# Substitutions in a nanobody against an ABC transporter related protein

Our target is an ABC transporter related protein from Thermoproteaceae, possibly one domain of it: MAIRLEDVWLDIDGRAVLRGVTGELKGLNILIGPNGSGKTVLLHAIAGILKPKRGRIDVEGVTSIMFQDPEVHFVAGTVLENAVLWGRGRSDEREIKEIAKELGIADLLNRSPFHLSWGQRKLSALLCALAGKPDVLLLDELPEGLSPRALKTAISAATSTAKTVVMTSHQFLELGWNLHFLADGTLYSGEEALAKASEYEYDKCRCPLFAVEER

Our starting binder is a nanobody: EVQLVESGGGVVQPGGSLRLSCAASGFTISRYFLYWYRQAAGIERELIASIFSNGATYYVDSVKGRFTISRDNSENTMYLQMNSLRAEDTGLYYCASEKARNVLIIIPIDYWGQGTLVTVSS

Co-folded model of the target and the binder:
């Protein structure tokens, strides 16, 4: 189960944001890079929301995305309703309740998402994305605004659900995942990504913290 | 060419029943997610029931236990059985369809019906 990117070019408002992005995303992936580097644009291209000007994107399996703005997920009156609709019936109410319990939000399922805290809205958005039982899960800035405990829980639920995960972050999180770095429309992976992260001083604030010590 | 046509609306007393039909032409409903929405005067359409391509259904709390969504793929038609009708169920009822896709993003309604009026009056 892989995402293949072959010479992907994508313009936003006449400006080239992705400039020949080439690479492969397998298993668990963290994508870092400066604000405006195109991380969100790349996720939206992989999700098929944005169509590349040139190149090819191949994605194997059912794809789901958690948007940076969690309110994009909320089109119905309760958290449960939104999760059922987003999942298109791939998870029944019982299965959604089990995921919500794992995320620590089971008591929020019958509440309006617009009356929740920011963190609760993010976890509810993640519930929506997981309810589709995706093969490929795209997580746009999942770490932003979550406590360390909530983030660990969210990551555990995500990796239990999908075999391929791509999570964007402003921070270098040491998760043991495949590292990618996006700068000036170019995607770097592996050792090149690490070198780019060091060049942009991302290695000065490594957050070791939660998943590295787990079995 | 593509149409969704609702029928079965009318006037009914509180506690009564109606059955709405949504006949599709120009596409086959078996590969679609299907929805019922309703719109009371002066407010936005609200989703009330869903039936997905795998047969799973969902209902909002205000209609749960009273309304039943179903479909007949051989007749290319979706139904909404409405029992124990209340005054607050009065409104225009729309059917809607969304093509099943391998990408689970914001629900894009591909086709809408014209609506059928249901009036529940005492």
């Amino acid at each position: 189960m892989a995402i293949r990117l072959e010479d992907v070019w994508l313009d936003i408002d006449g400006r080239a944001v992705l400039r020949g992005v080439t690479g492969e995303l397998k298993g668990l992936n963290i994508l870092i890079g400066p604000n405006g580097s195109g991380k969100t644009v790349l996720l939206h291209a992989i999700a098929g929301i944005l169509k590349p000007k040139r190149g090819r994107i191949d994605v194997e399996g059912v794809t789901s995305i958690m948007f940076q703005d969690p309110e994009v997920h909320f089109v119905a009156g309760t958290v449960l309703e939104n999760a059922v609709l987003w999942g298109r019936g791939r998870s029944d109410e019982r299965e959604i309740k089990e995921i919500a319990k794992e995320l620590g939000i089971a008591d929020l399922l019958n509440r309006s998402p617009f009356h929740l805290s920011w963190g609760q809205r993010k976890l509810s958005a993640l519930l929506c994305a997981l309810a589709g039982k995706p093969d490929v899960l795209l997580l746009d800035e999942l770490p932003e605004g979550l406590s360390p405990r909530a983030l660990k829980t969210a990551i555990s639920a995500a990796t239990s659900t999908a075999k391929t995960v791509v999570m964007t972050s402003h921070q270098f999180l040491e998760l043991g995942w495949n590292l990618h770095f996006l700068a000036d429309g170019t995607l770097y992976s592996g050792e090149e990504a690490l070198a780019k992260a060091s060049e942009y001083e991302y290695d000065k604030c490594r957050c070791p913290l939660f998943a590295v010590e787990e079995r | 060419e593509v149409q969704l046509v609702e029928s079965g609306g009318g006037v009914v007393q509180p506690g009564g029943s109606l059955r709405l039909s949504c006949a599709a032409s120009g596409f086959t409903i078996s590969r679609y997610f299907l929805y019922w929405y309703r719109q009371a005067a002066g407010i936005e359409r609200e989703l009330i029931a869903s039936i997905f391509s795998n047969g799973a259904t969902y209902y909002v709390d205000s209609v749960k236990g009273r309304f039943t969504i179903s479909r007949d793929n051989s007749e290319n038609t979706m139904y909404l059985q409405m029992n124990s009708l209340r005054a607050e169920d009065t409104g225009l009822y729309y059917c809607a369809s969304e093509k099943a896709r391998n990408v689970l993003i914001i629900i894009p309604i591909d086709y809408w019906g014209q609506g059928t009026l249901v009036t529940v009056s005492s």

We number residues sequentially along each chain, without an antibody scheme. The site on the target includes a helical stretch bearing Glu81, Val84, Leu85 and Trp86, a loop carrying Arg88 and Gly89, and a strand around Thr63. The nanobody meets it with its binding loops, CDR1, CDR2 and CDR3, and part of its framework.

All the structures and effects on binding here are computed, and none has been tested by experiment. At each step we compare a variant with the parent sequence, meaning the best design so far.

## Step 1: Tyr58→Asp

We begin in CDR2 with Tyr58→Asp, and the predicted interaction with the target suffers. Tyrosine rests against the target's Glu81 and Val84, whereas the aspartate variant cannot be placed reliably. Plausibly, it costs something to remove a broad side chain and put a negative charge near Glu81. We keep tyrosine.

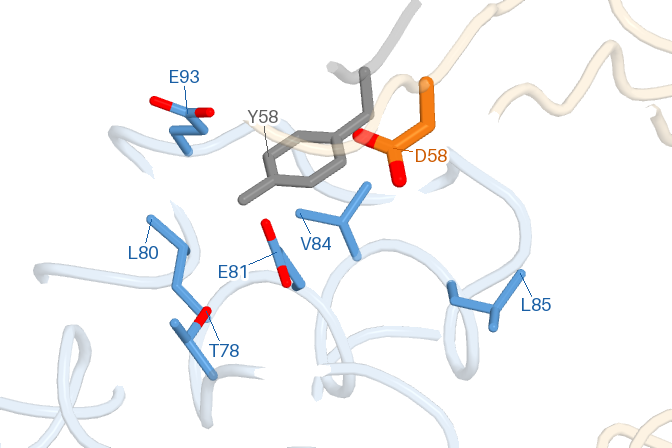
Tyr58→Asp, with the old side chain gray, the new one orange and target residues blue, including Glu81, Val84 and Leu85. These views use one predicted model apiece and draw its polar contacts as dashes; the text goes by what most predictions agree on, which may be fewer bonds.

## Step 2: Glu98→Trp

Now Glu98→Trp, in CDR3, against the parent sequence: far weaker predicted binding. Glutamate forms a salt bridge with the target's Arg88. Tryptophan is bulky and neutral, so it cannot supply that charge pairing, although we have no trustworthy structure to show what it does instead.

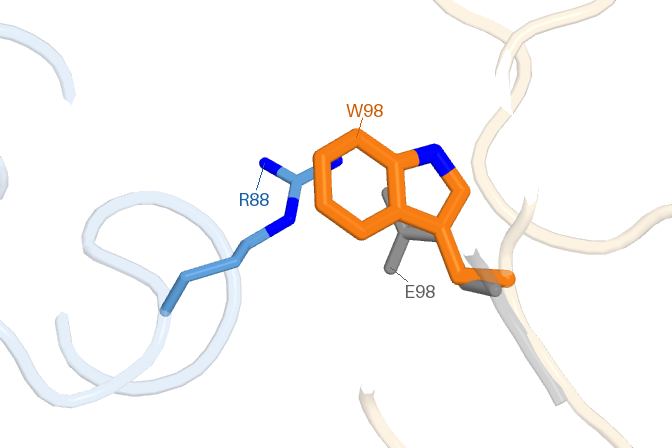
Glu98→Trp beside the target's Arg88, with the variant laid onto the earlier design's pose.

## Step 3: Glu98→Val

With Glu98→Val, binding is expected to fall far below that of the parent sequence. Again, the binder's placement is uncertain. Valine is much smaller than tryptophan, which suggests that the shared problem is the lost salt bridge. Glutamate stays.

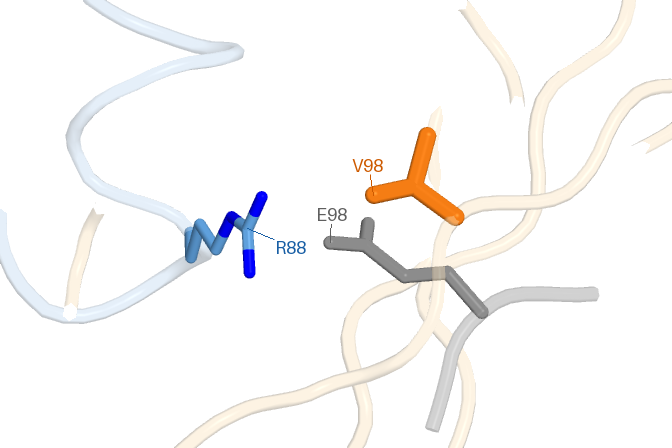
Glu98→Val, shown with the target's Arg88.

## Step 4: Asn102→Thr

Further along CDR3 comes Asn102→Thr, and the modelled interaction is essentially unaffected. Both residues make a backbone-to-backbone hydrogen bond with the target's Thr63. That bond uses no side-chain atoms, which probably explains the tolerance. We stay with asparagine.

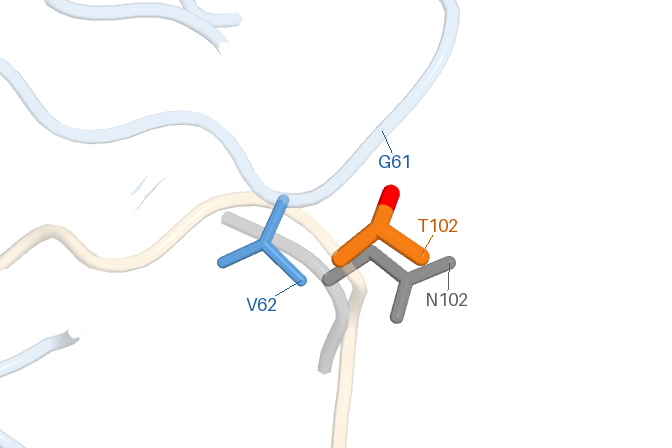
Asn102→Thr near the target's Gly61 and Val62.

## Step 5: Ile105→Thr

Set Ile105→Thr, also in CDR3, against the parent sequence, and predicted binding is far stronger. Isoleucine touches the target's Ile49 and makes a backbone hydrogen bond to its Arg88. Threonine keeps the bond and gives up the Ile49 contact.

The contacts alone do not explain the gain. Perhaps a smaller, more polar side chain, still branched near the backbone, lets the loop settle more comfortably. We carry Thr105 forward.

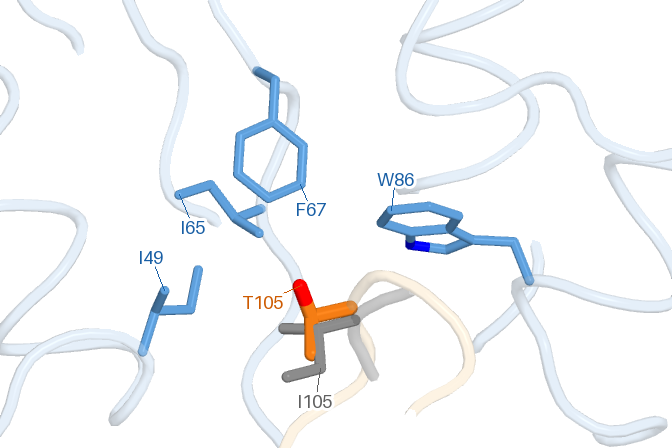
Ile105→Thr among the target's Ile49, Ile65, Phe67 and Trp86.

## Step 6: Leu104→Ile

Next door, Leu104→Ile is expected to decrease binding relative to the new parent sequence. Leucine nestles against the target's Val62, Ser64 and Gly132, and pairs its backbone with that of Thr63. Isoleucine retains all this and reaches the target's Trp86, while the binder's Ile106 gains a backbone hydrogen bond to the target's Arg88.

So added contacts need not mean a better design. Moving the branch closer to the backbone may strain the fit along the strand, but that is conjecture. Leucine remains.

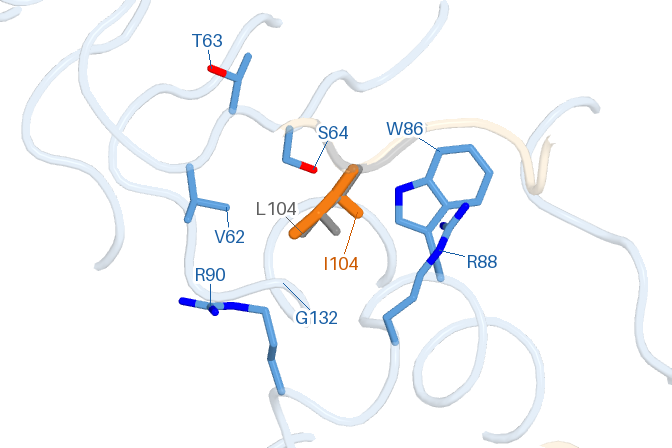
Leu104→Ile, with target residues including Val62, Thr63, Ser64, Trp86 and Gly132.

## Step 7: Phe33→His

We move to CDR1 for Phe33→His, and the computed interaction benefits greatly. Both rings lie against the target's Arg88, so no new contact accounts for the difference. Histidine is smaller and more polar, and may be a better neighbor for a charged arginine. His33 joins the parent sequence.

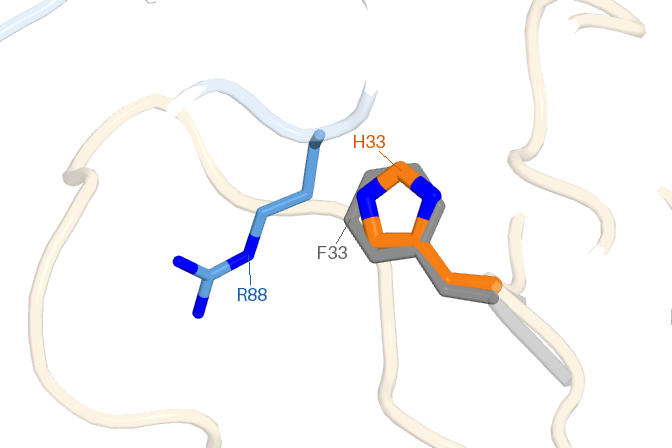
Phe33→His next to the target's Arg88.

## Step 8: Tyr58→Leu

Back in CDR2, Tyr58→Leu versus the parent sequence: stronger predicted binding. In this parent, tyrosine contacts the target's Glu81 and Leu85. Leucine covers these and Val84 as well, and the binder's framework residue Asp61 gains a backbone hydrogen bond to the target's Glu81.

Recall that aspartate fared worse at position 58. Taken together, the results suggest that this face of the helix prefers a nonpolar partner, with leucine fitting better than a flat ring. We adopt Leu58.

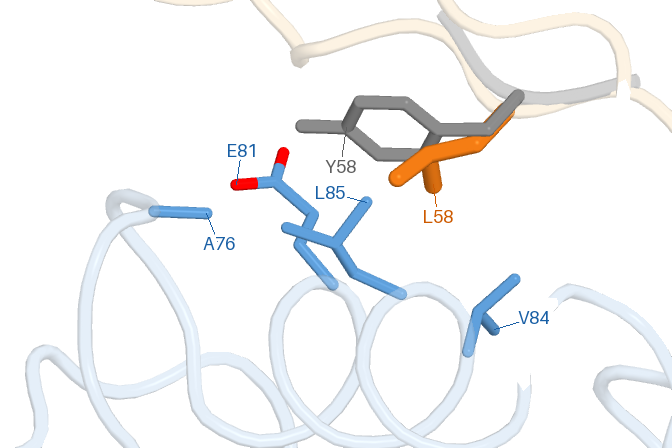
Tyr58→Leu with the target's Ala76, Glu81, Val84 and Leu85.

## Step 9: Glu98→Ala

Once we make Glu98→Ala in CDR3, binding is expected to drop sharply from that of the parent sequence. The salt bridge to the target's Arg88 disappears, and alanine finds no lasting contact. Large, medium and small neutral replacements all do badly, which points to the charge as what matters. We retain Glu98.

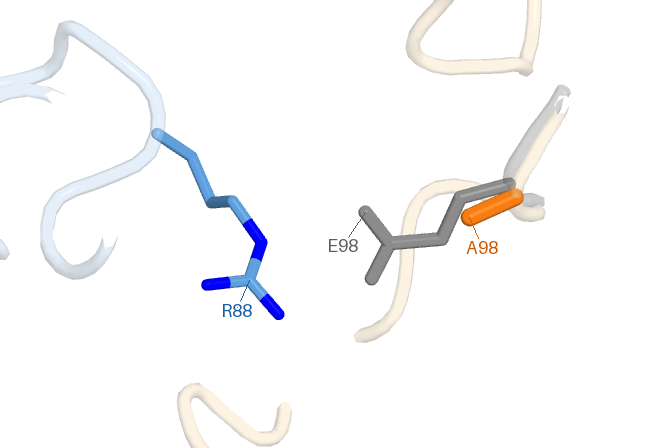
Glu98→Ala alongside the target's Arg88.

## Step 10: His33→Trp

With His33→Trp in CDR1, the predicted interaction suffers badly. Tryptophan still leans on the target's Arg88, as histidine does, so the contact itself tells us little. Because histidine outperforms both phenylalanine and tryptophan, we can infer a preference for a small, polar ring. Histidine stays.

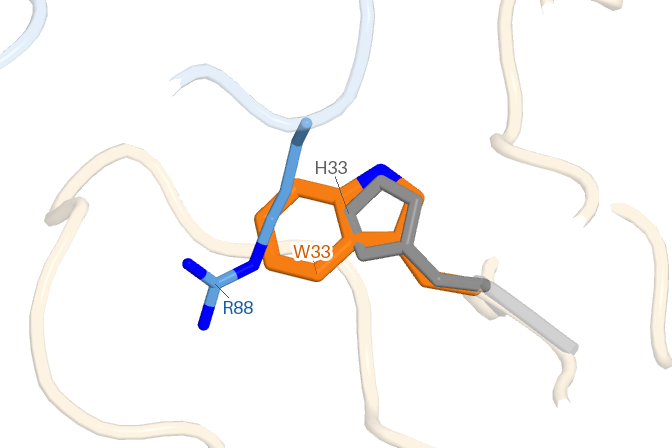
His33→Trp, drawn with the target's Arg88.

## Step 11: Ile106→Val

Compare Ile106→Val, in CDR3, with the parent sequence: about equivalent in modelled binding. Isoleucine sits on a hydrophobic patch formed by the target's Phe67, Val72 and Trp86. The shorter valine loses Val72 but still meets the aromatic residues, which appears to be enough. We keep isoleucine.

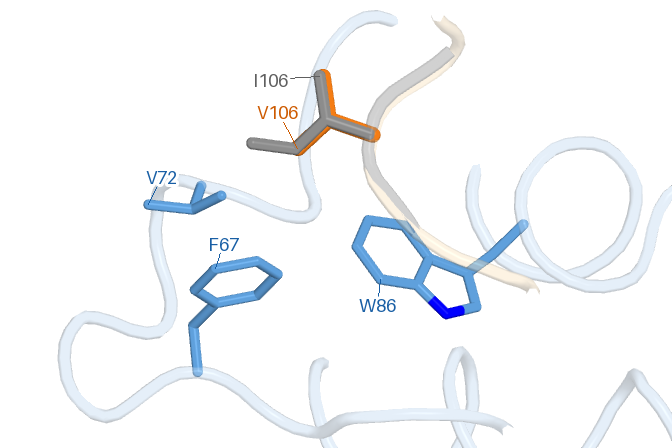
Ile106→Val beside the target's Phe67, Val72 and Trp86.

## Step 12: Val103→Lys

After the CDR3 substitution Val103→Lys, binding is expected to stay roughly level. Valine contacts the target's Ala47. Lysine adds the neighboring Gly48, and the binder's Asn102 now meets the target's Val62. The hydrocarbon stem of lysine may stand in for valine, but with no clear gain we do not carry it forward.

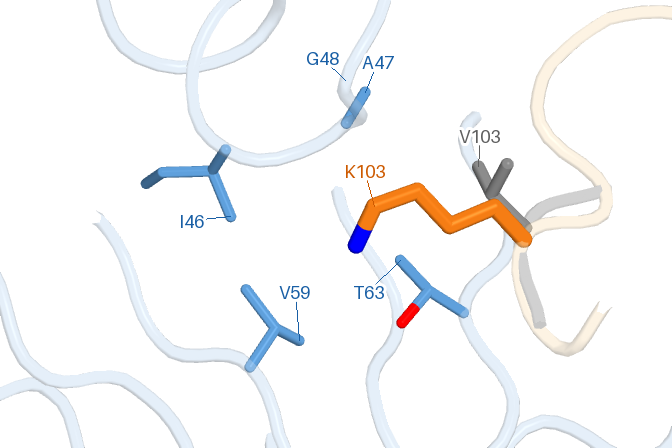
Val103→Lys, with target residues including Ala47, Gly48 and Thr63.

## Step 13: Tyr59→Arg

In CDR2, Tyr59→Arg leaves the predicted interaction much as it was. Either side chain only grazes the target's Glu81. Arginine could in principle pair with a glutamate, but this position seems too peripheral for that. The parent sequence is unchanged.

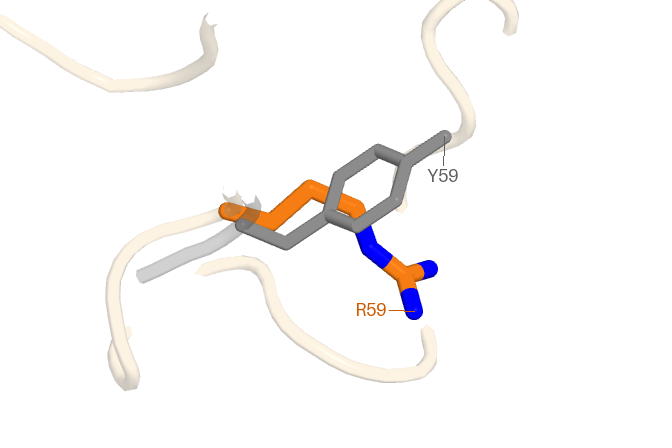
Tyr59→Arg, with no target residue close enough to be drawn.

## Step 14: Ile107→Glu

Now Ile107→Glu, in CDR3, against the parent sequence: weaker computed binding. Isoleucine lies against the target's Leu85. Glutamate loses that contact and merely brushes the target's Arg88, although the binder's Thr105 picks up the target's Ile49. The likely cost is giving up a hydrophobic contact without forming a salt bridge in return. We keep Ile107.

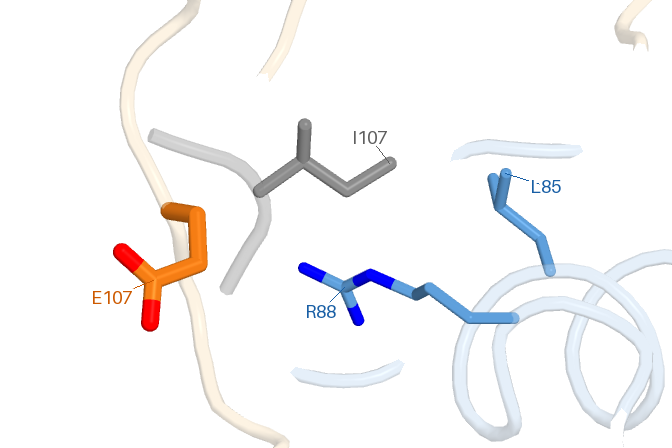
Ile107→Glu near the target's Leu85 and Arg88.

## Step 15: Asn102→Arg

With Asn102→Arg in CDR3, binding is expected to remain about level with the parent sequence. The backbone hydrogen bond to the target's Thr63 persists, as it did with threonine, so this position appears to work through its main chain. Asparagine stays.

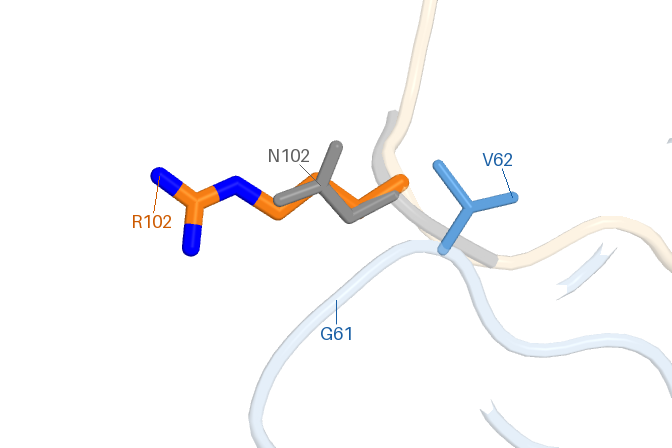
Asn102→Arg beside the target's Gly61 and Val62.

## What this target wants from a binder

The best design in the series combines Phe33→His, Tyr58→Leu and Ile105→Thr. Its interface is modelled with confidence, and it is predicted to bind far better than the start.

Here is its sequence: EVQLVESGGGVVQPGGSLRLSCAASGFTISRYHLYWYRQAAGIERELIASIFSNGATLYVDSVKGRFTISRDNSENTMYLQMNSLRAEDTGLYYCASEKARNVLTIIPIDYWGQGTLVTVSS

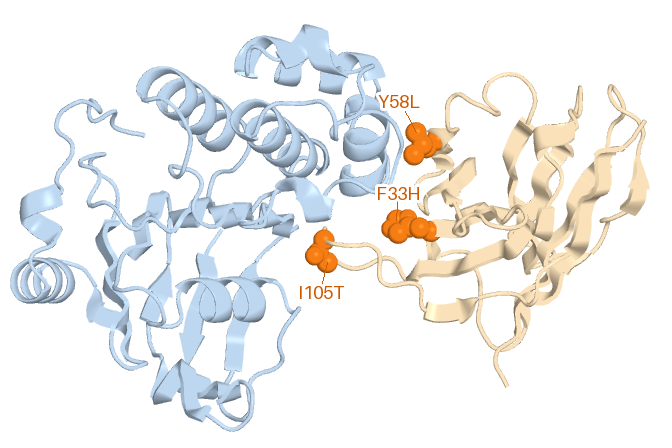
The whole final complex, with the target pale blue, the binder pale orange and the side chains that differ from the start as orange spheres.

Around the target's Arg88, the predictions favor a binder with a negatively charged glutamate at 98 and a small, polar histidine ring at 33. At 105, which makes a backbone hydrogen bond to the same arginine, they prefer threonine to isoleucine.

Elsewhere they favor nonpolar side chains of suitable shape. The binder's Leu58 and Ile107 cover the target's helix around Leu85, helped by Leu47 and Phe52, which we have not varied. The binder's Leu104 lies along the target's strand, and either isoleucine or valine at 106 suits the target's Phe67 and Trp86. Binder positions 59, 102 and 103 tolerate the substitutions we have seen.

What should we avoid in the binder? The predictions argue against a neutral residue at 98, a larger and more hydrophobic ring at 33, isoleucine at 104, and acidic side chains at 58 or 107.